# Mutations in a minibinder against a Bet v I/Major latex protein domain

The binder covered a surface formed by helix and loop segments of a Bet v I/Major latex protein domain-containing protein from Asteraceae. This surface mixed hydrophobic side chains with polar groups and exposed backbone.

Target sequence, which may be one domain of the protein: MSGKISEEVEVKVSITEAWEVYSTLKLAMILQSELPHLYGVDILEGDGGVGTIIKVTPRPGVSVKPAFKERFTKIDHEKRVKEIEIIEGGYLDMGCTSYRITLEFMEKENEESSCILRVTVEYEANEDASFVTIKPLMNTLKFVNQYLQNNKT

Starting minibinder, 80 residues: MSREFRLKVGATMLSADFMQDKLPGLSPEMKREIEELKRVLESPTVTPAKVKAALRRLLKAARNNKAAQPIIEILLNQLD

Predicted structure:
């Protein structure tokens, strides 16, 4: 079976500021520095461009999802789209055969100081996929977005 | 108390300490609810229901603290 879940959130910094963080290792570094009590984050390969591999290890008690490795598979600076594929662990250990995240930034009409982030999860699973949820990802990104707003300039 | 729940108590305590020590803009209500959450977590009679109740009280107290809300929601989601 397959599924697609999308959610949007307002980001109260400029699209340029948000994209600079999300399209580089700066996002991973924020997680390392600000949420070490929730996640371990290790950069295994790459400098933040396409082909970069990050290992995310939820701390004990934070998630039922096992540690996972993600690869950055697309970074489109013109369209401000980033694609990330889970290549090992996480939901792949729970019954998914594929799991991909797409992050897309969109301008808000007549507003330069904020933007919209659309987060899409696409997955395939052999049988049951009821364990798939976007909620922890969305909450982690909401924290990052608030961190950016609180620390702009 | 199961090993799994003991780990969740530990994760929640670390997050309570983080919010207390690192988050700006803690209201008096939030400070009180963080201390109460820590008291619940340290109790020898702690249960998932008691931790959820304390986290929900903290979430209500954090209604105007946008940095705290997602942290509390992550912790609540793990107790479900």
């Amino acid at each position: 079976m397959s599924g697609k879940i999308s959610e949007e959130v307002e980001v109260k910094v400029s699209i340029t500021e948000a994209w600079e963080v999300y399209s580089t290792l700066k996002l991973a570094m924020i997680l390392q520095s600000e949420l070490p009590h929730l996640y371990g984050v290790d950069i295994l390969e790459g400098d933040g461009g396409v082909g970069t591999i990050i290992k995310v290890t939820p701390r004990p008690g934070v998630s039922v999802k096992p540690a996972f490795k993600e690869r950055f598979t697309k970074i489109d600076h013109e369209k401000r789209v980033k694609e990330i594929e889970i290549i090992e662990g996480g939901y792949l250990d729970m019954g998914c055969t594929s799991y991909r995240i797409t992050l897309e930034f969109m301008e808000k009409e007549n507003e330069e100081s904020s933007c919209i982030l659309r987060v899409t999860v696409e997955y395939e699973a052999n049988e049951d996929a009821s364990f798939v949820t976007i909620k922890p990802l969305m909450n982690t990104l909401k924290f990052v977005n608030q961190y950016l707003q609180n620390n702009k300039t | 108390m199961s090993r799994e729940f003991r780990l969740k108590v530990g994760a929640t305590m670390l997050s309570a300490d983080f919010m207390q020590d690192k988050l700006p803009g803690l209201s008096p209500e939030m400070k009180r609810e963080i201390e109460e959450l820590k008291r619940v977590l340290e109790s020898p009679t702690v249960t998932p229901a008691k931790v959820k109740a304390a986290l929900r009280r903290l979430l209500k107290a954090a209604r105007n603290n946008k940095a705290a809300q997602p942290i509390i929601e992550i912790l609540l989601n793990q107790l479900d």

In the starting complex, binder helix 1 lay against target P60 and G61 and, farther along, E34 and H37. Binder helix 4 met target L35 and L38, the helix bearing N139 and F143, and the loop from V62 to V64. All structures and binding outcomes described here were computed by a structure prediction model, and none was measured. Each trial was made from the best design so far and compared with it.

## E73N

Replacing E73 in binder helix 4 with asparagine was predicted to boost binding, and the mutation was carried forward. Both residues only grazed target N139, so the contacts did not explain the gain. A shorter, uncharged side chain may have been easier to accommodate beside the neutral amide of N139.

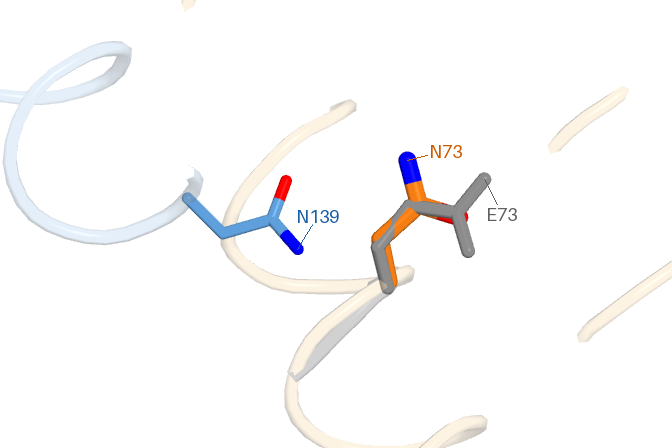
Binder E73N is shown near target N139, with the old side chain in gray, the new one in orange and the target in blue. Only one of the repeated predictions is pictured each time, with dashes for its possible hydrogen bonds; the discussion ignores those that don't recur across predictions.

## K8S

Predicted affinity rose sharply with K8S in binder helix 1, and this mutation was also kept. Lysine had rested against target loop residue G61, whereas serine hardly reached it. Because less contact gave a better result, the long, charged lysine may have been crowding the loop.

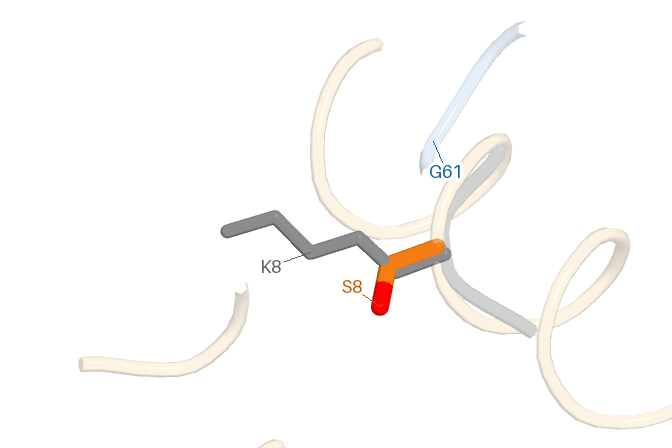
Binder K8S is shown beside target G61.

## Q78E

Q78E, near the end of binder helix 4, was predicted to be highly damaging and was discarded. Glutamine had contacted target V62 and S63 and formed a hydrogen bond to the backbone of V64. Glutamate made these contacts too and also reached G61, so lost contact was not the explanation. The likelier cost was a negative charge, partly shielded from water, near the loop's carbonyl oxygens.

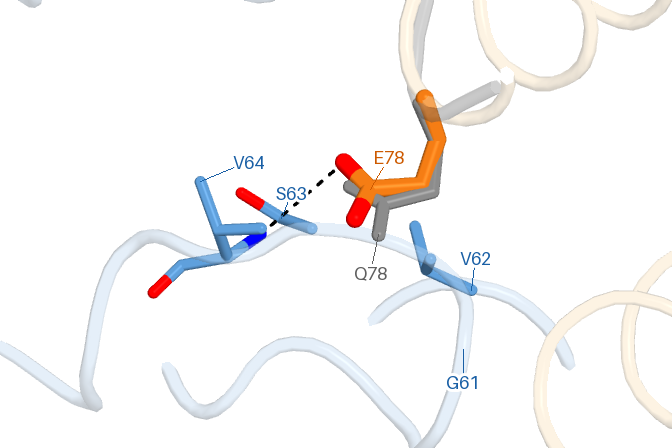
Binder Q78E is shown with target G61, V62, S63 and V64.

## S8V

Valine in place of the binder's new S8 was inferior by the score, so serine stayed. Both made only marginal contact with target G61. Taken with the lysine result, this suggested that a small polar residue suited the edge of the loop better than a long charged or branched hydrophobic one.

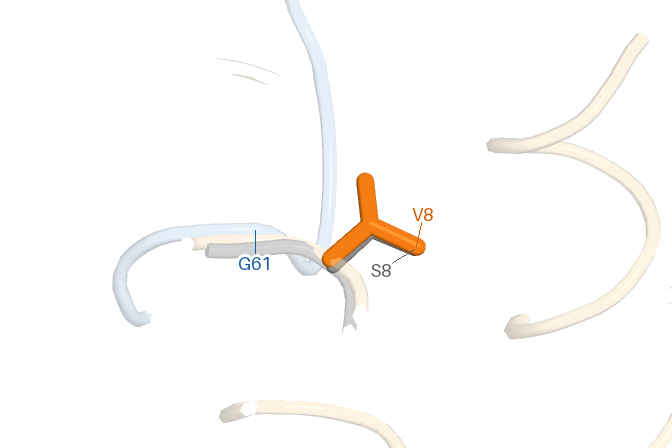
Binder S8V is shown next to target G61.

## Q78V

The binder mutation Q78V was predicted to be tolerated, but it offered no gain and was not adopted. Valine stayed against target V62 while giving up the S63 contact and the hydrogen bond to the V64 backbone. That bond therefore seemed dispensable, or replaceable by hydrophobic contact, which supported charge as the reason glutamate had fared poorly.

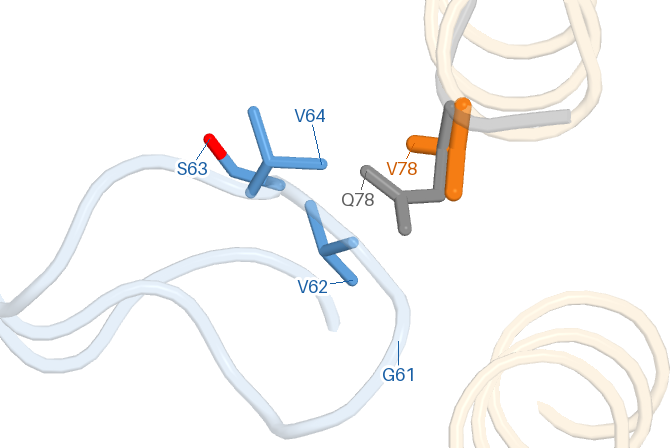
Binder Q78V is shown with the target loop from G61 to V64.

## I71V

Shortening I71 to valine in binder helix 4 was predicted to diminish binding, and isoleucine was retained. Either residue contacted target F143, and in the variant binder F18 reached that ring as well. The loss of a methylene group probably loosened the hydrophobic fit by more than the added contact could repay.

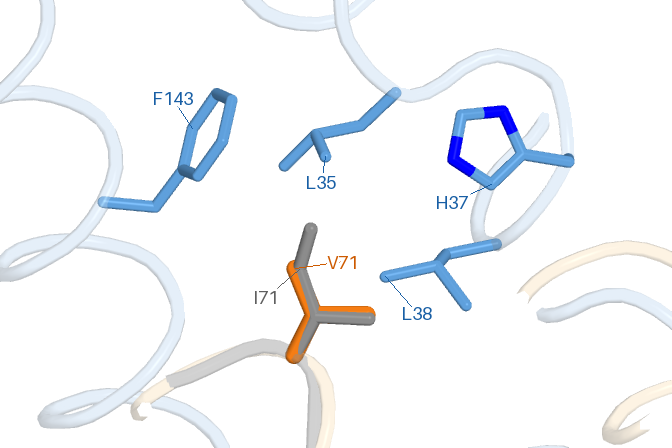
Binder I71V is shown among target L35, H37, L38 and F143.

## A67V

A67V, in the binder loop before helix 4, was predicted to be harmful and was dropped. Alanine had only brushed target F143 and Q146, while valine pressed against both. The branched side chain may have strained the loop or hindered the seating of the adjoining helix, despite the closer contact.

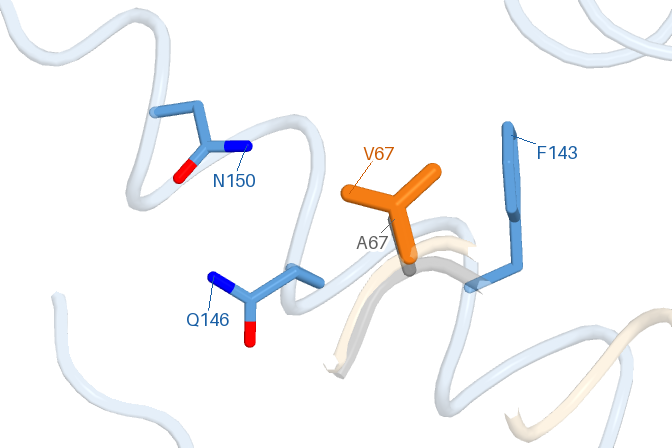
Binder A67V is shown with target F143, Q146 and N150.

## N77T

Predicted affinity fell when N77 in binder helix 4 became threonine, so asparagine remained. It had made light contact with target K135, P136 and N139, of which threonine kept only P136. Threonine's shorter polar reach may have mattered, as may its branching near the backbone, which tends to suit helices poorly.

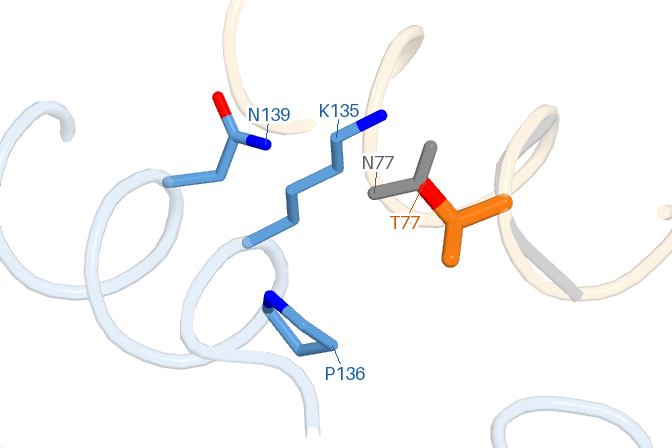
Binder N77T is shown near target K135, P136 and N139.

## L7S

The L7S variant in binder helix 1 was inferior by the score and was set aside. Leucine and serine both contacted target P60. Serine, however, offers little nonpolar surface to a proline ring and favors helices less than leucine does, and either property could have accounted for the decline.

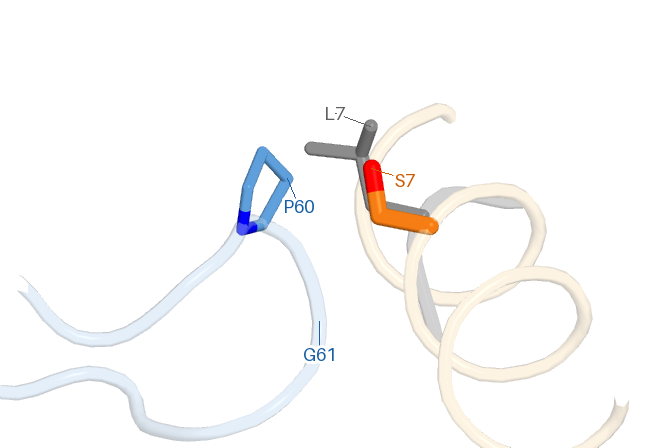
Binder L7S is shown with target P60 and G61.

## I74F

I74F in binder helix 4 was predicted to boost binding greatly and joined E73N and K8S in the best design so far. Isoleucine had leaned on target N139. Phenylalanine lay against L38, N139 and F143, and its backbone formed a hydrogen bond with N139. Elsewhere, binder L14 gained contact with target L38, and binder N77 gained a hydrogen bond to N139.

The larger ring appeared to fill a hydrophobic space between the target's L38 loop and its F143 helix. The changes at other positions suggested that the binder had also settled into a somewhat different pose.

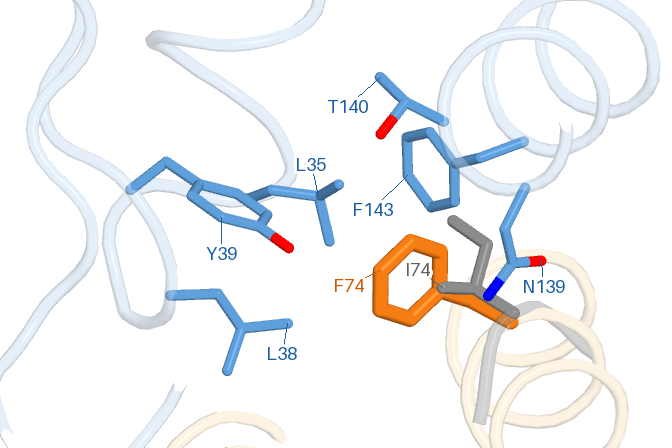
Binder I74F is shown with target L35, L38, Y39, N139, T140 and F143, with the old binder laid onto the new pose.

## P70Y

Predicted affinity fell steeply with P70Y, early in binder helix 4, and proline was kept. Proline had sat against target F143 and Q146. Tyrosine contacted F143, Y147 and N150 and formed a hydrogen bond to N151.

Its neighbors in the binder shifted too. I71 moved from target F143 to H37, N73 gained contact with Q146, and F74 reached L35. The backbone hydrogen bonds from binder K66 to target N150 and from binder F74 to target N139 were lost. The bulky ring seemed to have made its own contacts by displacing a better arrangement.

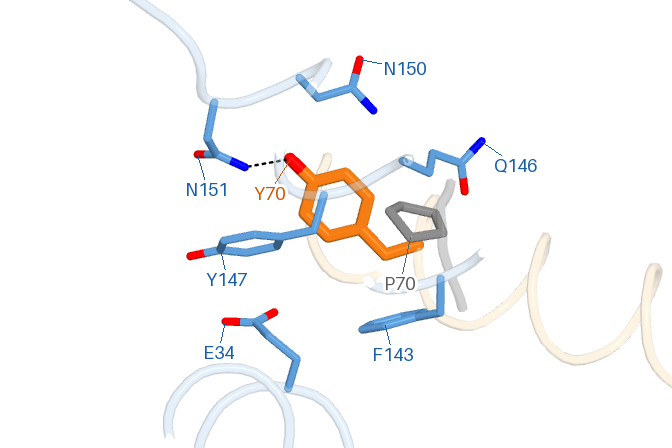
Binder P70Y is shown with target E34, F143, Q146, Y147, N150 and N151.

## I71M

Methionine at binder position 71 was predicted to be harmless, though no better, and I71 stayed. The mutation exchanged contact with target F143 for contact with L35 and H37. Alongside the valine result, this implied that the position needed sufficient hydrophobic bulk but could accept more than one shape.

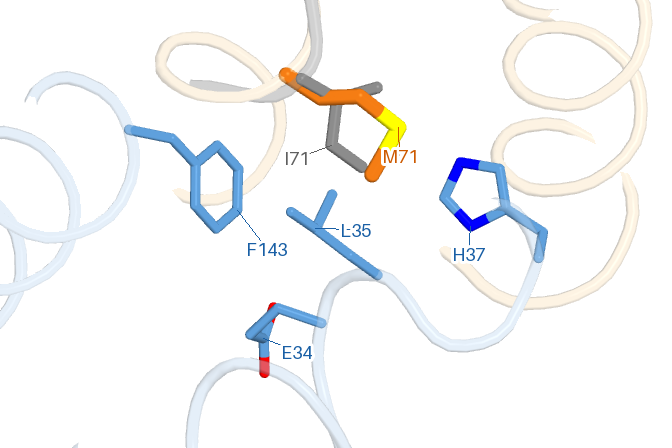
Binder I71M is shown among target E34, L35, H37 and F143.

## K66L

K66L in the binder loop left predicted affinity about the same and was not carried forward. Both residues lay against target N150 and formed a hydrogen bond to it through their own backbone. Such a bond needs no particular side chain, which may be why the lysine charge seemed unimportant.

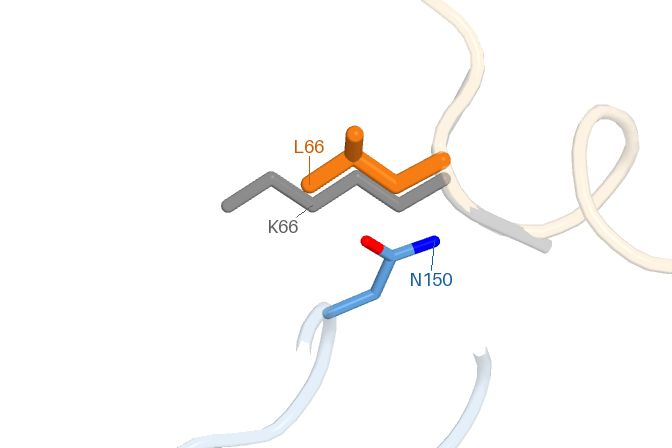
Binder K66L is shown beside target N150.

## F18Y

F18Y in binder helix 1 was roughly level by the score, so phenylalanine remained. Either ring rested on target P36 and H37. The added hydroxyl found no new partner, suggesting that the ring itself supplied the interaction.

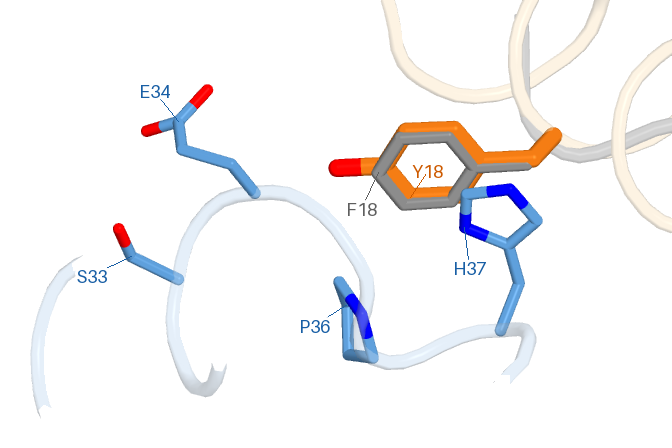
Binder F18Y is shown with target S33, E34, P36 and H37.

## F74Y

Changing binder F74 to tyrosine was predicted to be tolerated without benefit, and F74 was retained. Tyrosine preserved the contacts with target L38, N139 and F143 and the backbone hydrogen bond to N139, and it added a hydrogen bond to Y39. That bond may only have repaid the cost of taking the hydroxyl out of water.

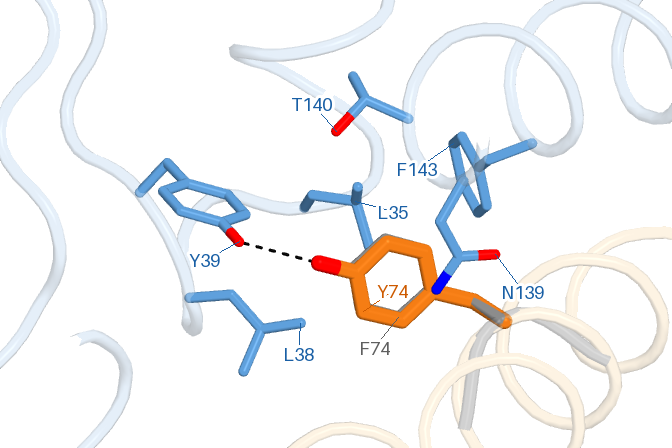
Binder F74Y is shown among target L35, L38, Y39, N139, T140 and F143.

## L7Y

Predicted binding hardly changed with L7Y, and the binder kept its leucine. By this stage L7 lay along target G61, V62, S63 and V64 rather than P60, and tyrosine covered the same stretch. The position appeared to accept large aliphatic or aromatic side chains, although the poorer serine variant had been assessed in the earlier arrangement.

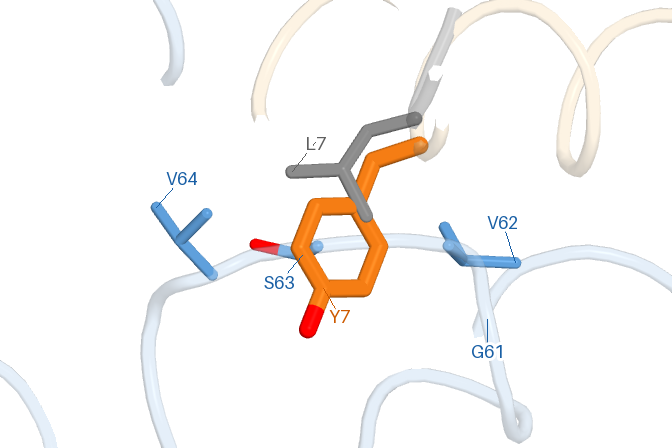
Binder L7Y is shown along target G61, V62, S63 and V64.

## The design with K8S, E73N and I74F

The best design overall carried K8S, E73N and I74F. It was far superior to the starting design by the score, and its interface was predicted with confidence.

Final sequence: MSREFRLSVGATMLSADFMQDKLPGLSPEMKREIEELKRVLESPTVTPAKVKAALRRLLKAARNNKAAQPIINFLLNQLD

In binder helix 1, R3 and L7 met the target loop spanning G61 to V64, L14 contacted L38, S15 formed a hydrogen bond to H37, and F18 covered P36 and H37. In helix 4, P70, I71 and F74 gathered around target F143, flanked by hydrogen bonds from N73 to target Q146 and from N77 to target N139. The N73 bond had not been evident when that mutation was introduced. The backbones of binder K66, F74 and D80 bonded to target N150, N139 and K135, respectively.

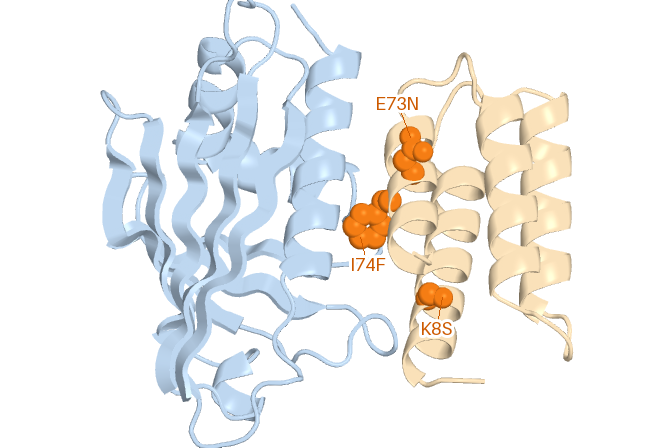
The whole final complex is shown with the target in pale blue, the binder in pale orange and the side chains that differ from the start as orange spheres.

## What the predictions favored against this target

The predictions favored a hydrophobic center over target L38 and F143. On the binder, this meant an aromatic ring at position 74, isoleucine or methionine rather than valine at 71, and compact residues nearby, namely proline at 70 and alanine at 67. Along the polar side of the target helix, asparagine was preferred to glutamate at binder position 73 and to threonine at 77.

Facing the target loop from P60 to V64, the predictions favored a large side chain with nonpolar surface at binder position 7, a small serine at 8 and an uncharged residue at 78. Position 18 accepted either aromatic ring tried, and position 66 accepted lysine or leucine. The choices most to be avoided were lysine at 8, glutamate at 78 and a bulky tyrosine at 70, each of which touched the target more than the preferred residue yet was predicted to bind far less well.